Biochemist: The target is the flagellar protein FliT: MNTNLLLEQYEQLNYVVEQMLIDTQKEDWESLISWQPKYHQLTENLKLTDGLTFIESIPLQHQDVIKMYFNNIISYHQQLVQLMHARRRELSKLIGEQVDYQTKINSYQKIADLL

The starting minibinder is: MLTPEERKENAALAKVYKKAAREFARAIAPEDSDAVDELLAMIERYAGEFPPASYRRVMRLAMEAFKAKMLERSPYGLADDLRRRLRRVRRGRR

In silico complex, binder last:
Amino acid sequence: MNTNLLLEQYEQLNYVVEQMLIDTQKEDWESLISWQPKYHQLTENLKLTDGLTFIESIPLQHQDVIKMYFNNIISYHQQLVQLMHARRRELSKLIGEQVDYQTKINSYQKIADLL
Amino acid sequence: MLTPEERKENAALAKVYKKAAREFARAIAPEDSDAVDELLAMIERYAGEFPPASYRRVMRLAMEAFKAKMLERSPYGLADDLRRRLRRVRRGRR
Repeated sequence: MNTNLLLEQYEQLNYVVEQMLIDTQKEDWESLISWQPKYHQLTENLKLTDGLTFIESIPLQHQDVIKMYFNNIISYHQQLVQLMHARRRELSKLIGEQVDYQTKINSYQKIADLL
Repeated sequence: MLTPEERKENAALAKVYKKAAREFARAIAPEDSDAVDELLAMIERYAGEFPPASYRRVMRLAMEAFKAKMLERSPYGLADDLRRRLRRVRRGRR
């Protein structure tokens, strides 16, 4: 894989992860899901490039650009995961409240049926 | 206790929820069968316990939580790999 192709792949991944973060902030799950095939393709391509040794062999100015993309992608990914975790915690609480409410109603109904 | 009409309505809704859950899992993280099985069990359990309006409400939340769980887990391996790569790509001399 040449340097230009590698840079293009990191640029595309940076863009995709940024879009996924925006979708997560808007709670637009359908749009977020639509990025998954492209995200997966790009991550698999990068795994195949064996990037550690290859990256160290390219000119320093190109390494700086790749480092910028790395930092952005990791930052966006961390923010995305934190937003998803926070949302899951909120949903778990809301689900529990609905279950507790319905369980109480069901118990009252069983008592009423016995009288 | 649910009426026969309520049970029929919930059964139809459960089929829709199960189909959506399986389709989502195939698109994202097919190897996380435990999360899918847990959701499928919840779909069936709540269909018997909640009247249709409440069933729709709780299942909307549960489906969203399931999707969030699957999406959160999907990219973790890559994030660790990228962090390793970043630590090796350094400016000049260190």

Structural biologist: Every structure and every effect on binding here is computed, not measured.

Biochemist: What does the binder mutation Leu78His do?

Structural biologist: Leu78, in helix 4, rests against FliT's Tyr39 and Thr43. Histidine is predicted to weaken binding greatly, so leucine stays. The candidate cannot be placed reliably on the target; a polar ring probably suits that surface less than a hydrophobic chain.

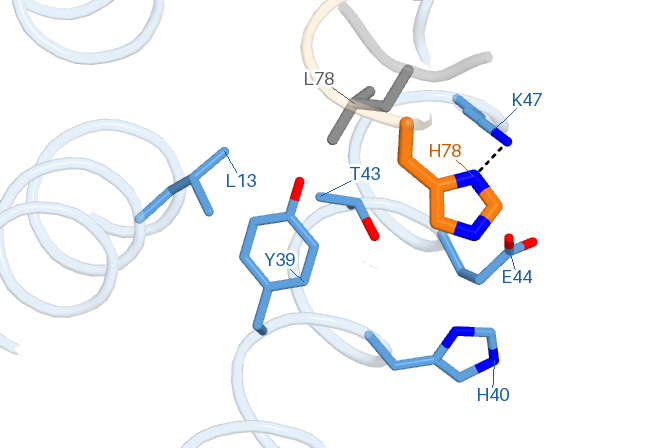
Leu78His near FliT's Tyr39 and Thr43, with the old side chain gray, the new one orange and target residues blue. Throughout, dashed lines are the polar contacts of just the one model drawn; the text goes by what most predictions agree on, which may be fewer bonds.

Biochemist: What about Met1Asn?

Structural biologist: Met1, at the binder's tip, only grazes FliT's Gln109. Computed binding goes down, and methionine is retained. No dependable binding arrangement emerges, which so faint a contact does not explain.

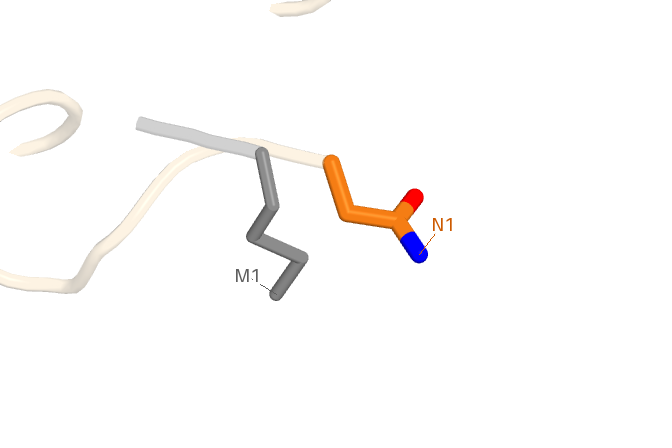
Met1Asn, with no target residue near enough to draw.

Biochemist: And Pro75Asp?

Structural biologist: Pro75, in helix 3, lies against FliT's Tyr39 and His77. Aspartate is expected to enhance affinity, and this candidate becomes the working design. Asp75 makes a backbone hydrogen bond to that histidine, and contacts form elsewhere with FliT's Trp29 and Ile33, though a bond to its Tyr10 is lost. Proline has no backbone NH and restricts the chain, so removing it may matter as much as adding a charge.

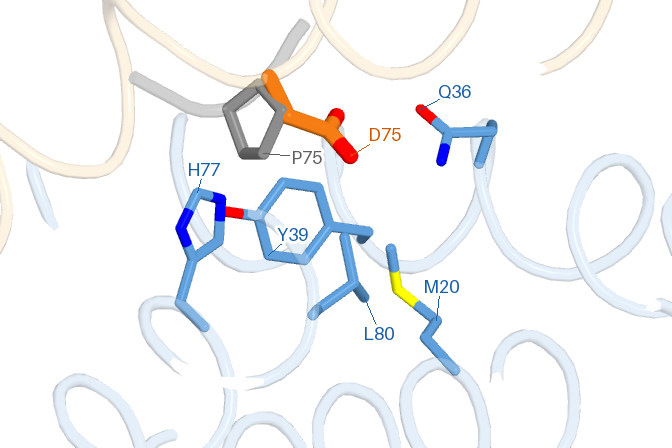
Pro75Asp beside FliT's Tyr39 and His77.

Biochemist: How does Ala68Leu compare with that?

Structural biologist: Ala68, in helix 3, touches only FliT's Arg88. Computed binding goes up, and the mutation is carried forward. Leucine also reaches the target's Trp29, Ile33 and Arg87, probably filling space between hydrophobic residues and the arginines' carbon stems.

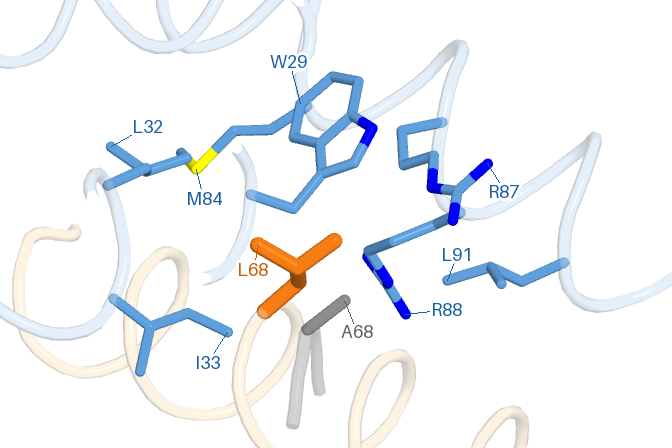
Ala68Leu among FliT's Trp29, Ile33, Arg87 and Arg88.

Biochemist: What happens with Leu71Met?

Structural biologist: Leu71, a helical turn along, contacts FliT's Leu32, Gln36 and Met84. Methionine is predicted to strengthen binding and joins the working design. It keeps those partners and adds FliT's Ile33, perhaps because an unbranched, flexible chain follows the surface better.

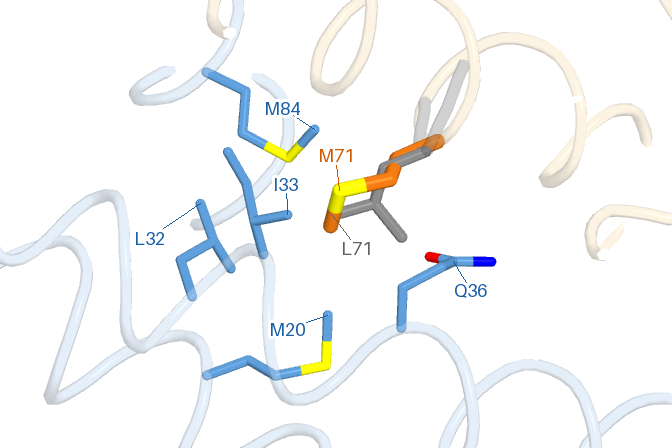
Leu71Met with FliT's Leu32, Ile33, Gln36 and Met84.

Biochemist: And Gly92Gln?

Structural biologist: Gly92, late in helix 4, brushes FliT's Glu56 and Gln63. Predicted binding is about the same, so glycine stays. Glutamine finds no stable partner on the target, which likely explains why.

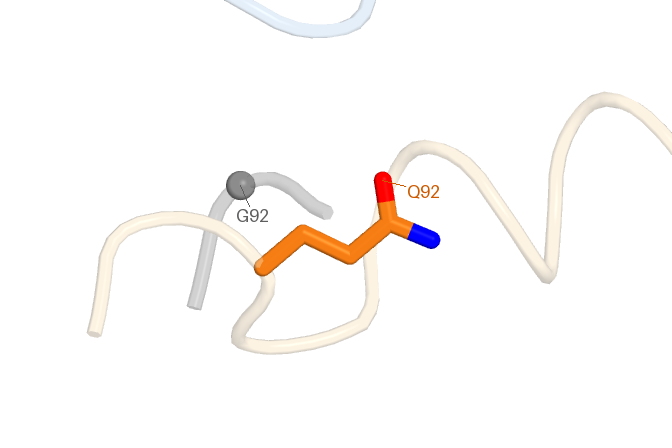
Gly92Gln, with the old binder overlaid on the new pose and no target residue close enough to show.

Biochemist: What does Ala62Gly do?

Structural biologist: Ala62, in helix 3, just reaches FliT's Ile95. Expected affinity hardly moves, and alanine remains. Glycine's contact is similarly faint, suggesting that the methyl group contributes little.

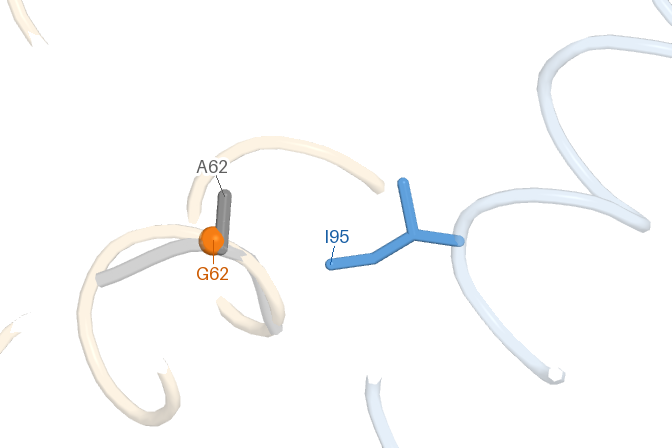
Ala62Gly near FliT's Ile95.

Biochemist: How about Arg83Ile?

Structural biologist: Arg83, in helix 4, leans on FliT's Ile74. The mutation is expected to reduce affinity and is dropped. Isoleucine touches the same residue, while binder Arg85 loses contact with FliT's Ile55. That loss also occurs in neutral candidates, so the contacts leave the cause unclear.

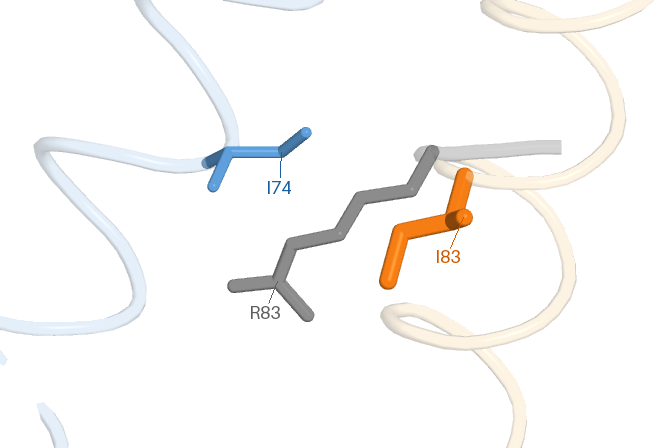
Arg83Ile beside FliT's Ile74.

Biochemist: What about Gly92Arg?

Structural biologist: The glycine has only its glancing contacts with FliT's Glu56 and Gln63. Computed binding holds level, leaving the working design as it is. Arginine lies along that glutamate and hydrogen-bonds to its backbone, but ordering a long side chain may cost what the bond gains.

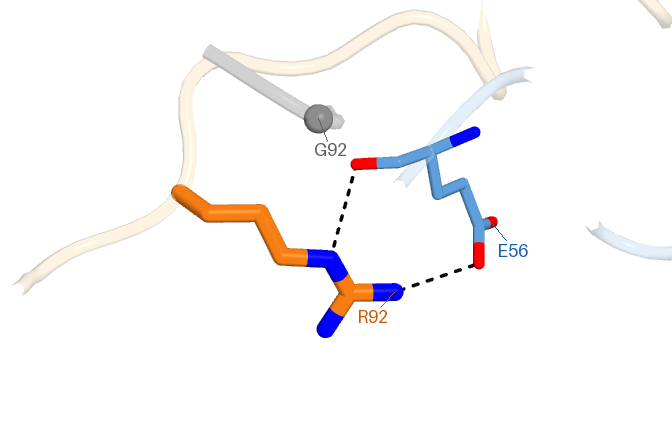
Gly92Arg near FliT's Glu56, with the old binder overlaid on the new pose.

Biochemist: And Arg57Thr?

Structural biologist: Arg57, in helix 3, skims FliT's Gln98. No appreciable change in binding is predicted, so arginine stays. Threonine skims it too, suggesting a peripheral position.

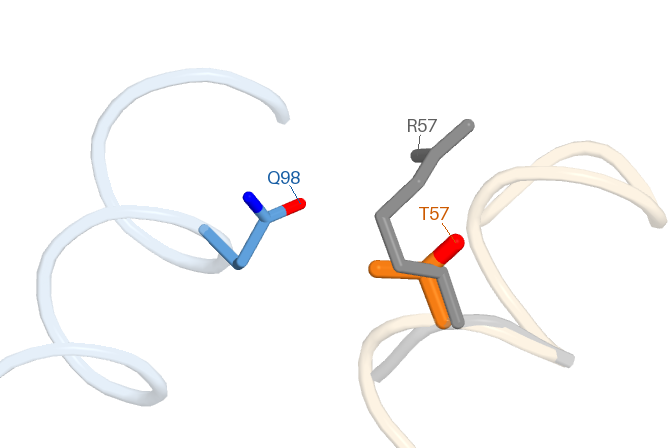
Arg57Thr near FliT's Gln98.

Biochemist: How does Arg85Lys fare?

Structural biologist: Arg85, in helix 4, hydrogen-bonds to FliT's Tyr10 and Leu46 backbone, forms a salt bridge with its Asp50, and lies against its Ile55 and Phe70. Predicted affinity is essentially unchanged, and arginine is kept. Lysine preserves the Tyr10, Asp50 and Phe70 interactions, so a positive charge on a long stem may be enough.

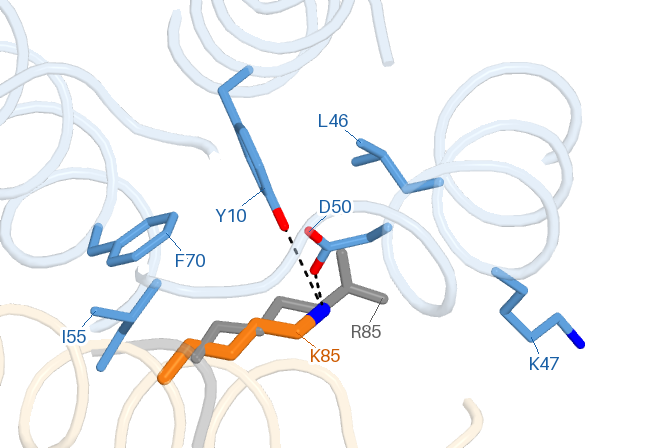
Arg85Lys among FliT's Tyr10, Leu46, Asp50 and Phe70.

Biochemist: What happens with Ala29Gln?

Structural biologist: Ala29, in a binder loop, makes a backbone hydrogen bond to FliT's His40. Computed binding stays much the same, so alanine remains. Glutamine loses the bond and only brushes the target's His40 and Glu44, implying that the bond carries little weight.

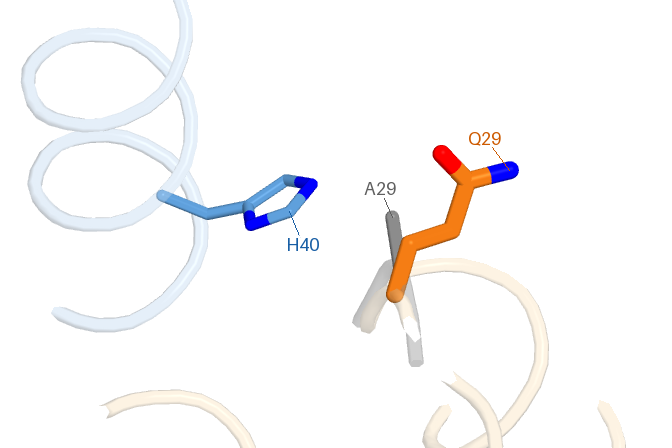
Ala29Gln beside FliT's His40.

Biochemist: And Ile28Thr?

Structural biologist: Ile28, in the same loop, sits against FliT's Gln36. The mutation is predicted to be neutral and is not adopted. Threonine keeps the contact, plausibly because it is also beta-branched and its partner is polar.

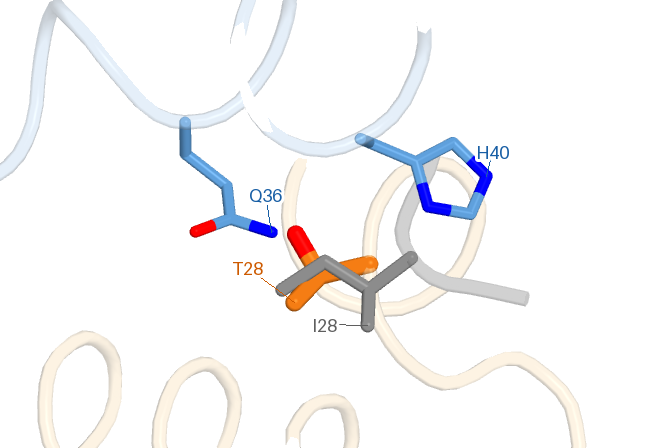
Ile28Thr with FliT's Gln36 and His40.

Biochemist: What about Ala62Leu?

Structural biologist: The alanine scarcely meets FliT's Ile95. Expected affinity is about level, and the working design stands. Leucine makes fuller contact with that isoleucine, but since glycine, alanine and leucine fare alike, size seems to matter little here.

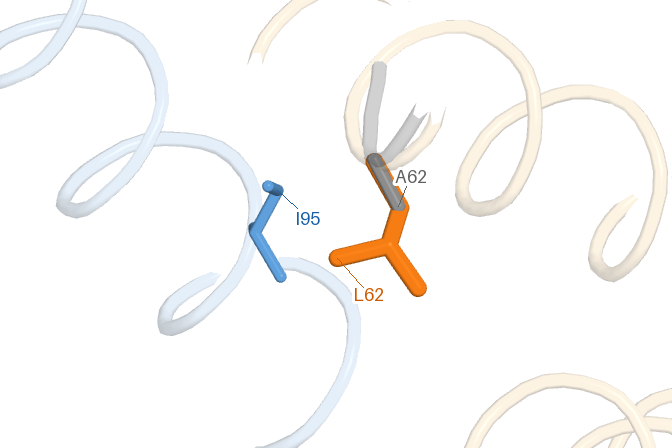
Ala62Leu beside FliT's Ile95.

Biochemist: What does Leu68Lys do?

Structural biologist: Leu68 now nestles among FliT's Ile33, Met84, Arg87 and Arg88. Computed binding goes down sharply, so leucine stays. There is no trustworthy pose to inspect, but lysine would likely bury a positive charge among hydrophobic groups and beside arginines that repel it.

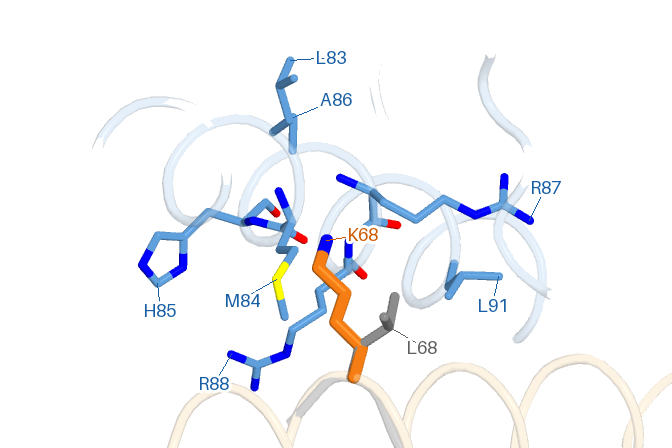
Leu68Lys overlaid on the earlier design's pose, near FliT's Met84, Arg87 and Arg88.

Biochemist: How about Arg57His?

Structural biologist: The arginine makes only slight contact with FliT's Gln98. Predicted binding barely shifts, and the mutation is left out. Histidine settles against that glutamine while binder Val58 loses its contact there, possibly an even trade.

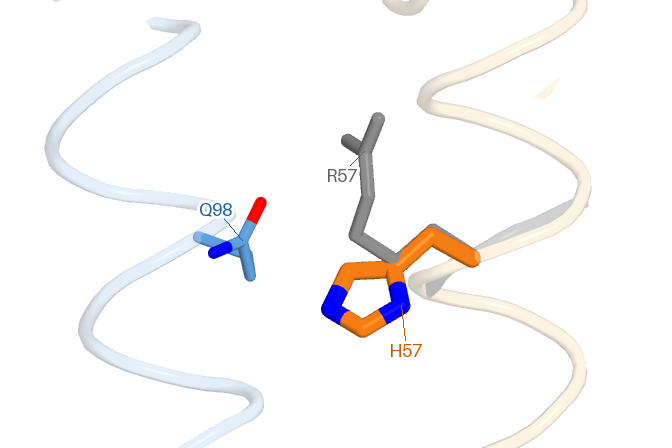
Arg57His beside FliT's Gln98.

Biochemist: And Met71Tyr?

Structural biologist: Met71 touches FliT's Leu32, Ile33, Gln36 and Met84. Tyrosine is predicted to weaken binding, so methionine is retained. The ring misses the target's Leu32, and binder Leu68 trades contact with FliT's Ile33 for Trp29. A rigid, bulky side chain probably fits less well and disturbs its neighbors.

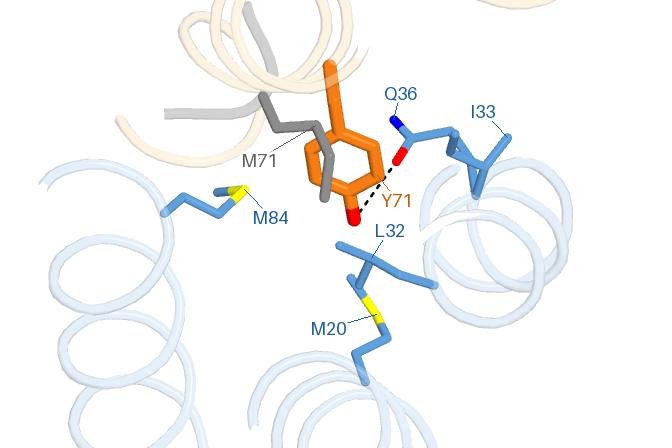
Met71Tyr with FliT's Leu32, Ile33, Gln36 and Met84.

Biochemist: Which candidate ranks best overall?

Structural biologist: Ala68Leu + Leu71Met + Pro75Asp, which is predicted to bind far better than the start, with a confidently modelled interface: MLTPEERKENAALAKVYKKAAREFARAIAPEDSDAVDELLAMIERYAGEFPPASYRRVMRLAMEAFKLKMMERSDYGLADDLRRRLRRVRRGRR

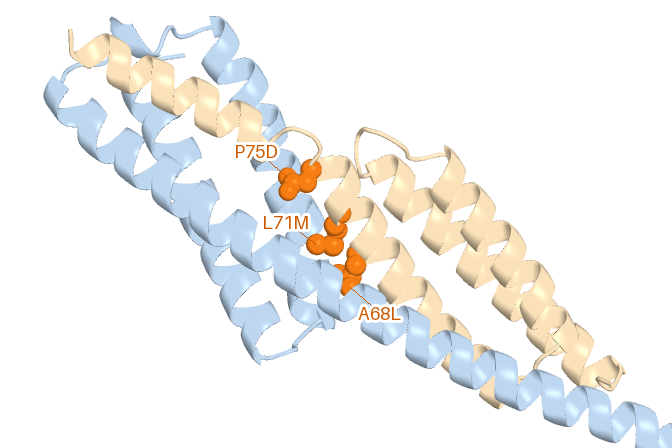
The whole final complex, with FliT pale blue, the binder pale orange and side chains that differ from the start as orange spheres.

Biochemist: What does FliT want from a binder, then?

Structural biologist: The predictions favor well-fitted hydrophobic side chains on helices 3 and 4: leucine at binder position 68 against FliT's Ile33, Met84, Arg87 and Arg88; flexible methionine at 71 against its Leu32 and Ile33; and leucine at 78 against its Tyr39 and Thr43. At 75 they prefer aspartate to proline, and in the final model it hydrogen-bonds to the target's Tyr39 and His77. Either arginine or lysine serves at 85, facing FliT's Asp50.

Binder positions 28, 29, 57, 62 and 92 tolerate the mutations tried, and extra contacts there bring no clear predicted gain. The predictions favor keeping the binder's Met1 and Arg83, for unclear reasons, and avoiding tyrosine at 71 and, above all, lysine at 68 or histidine at 78.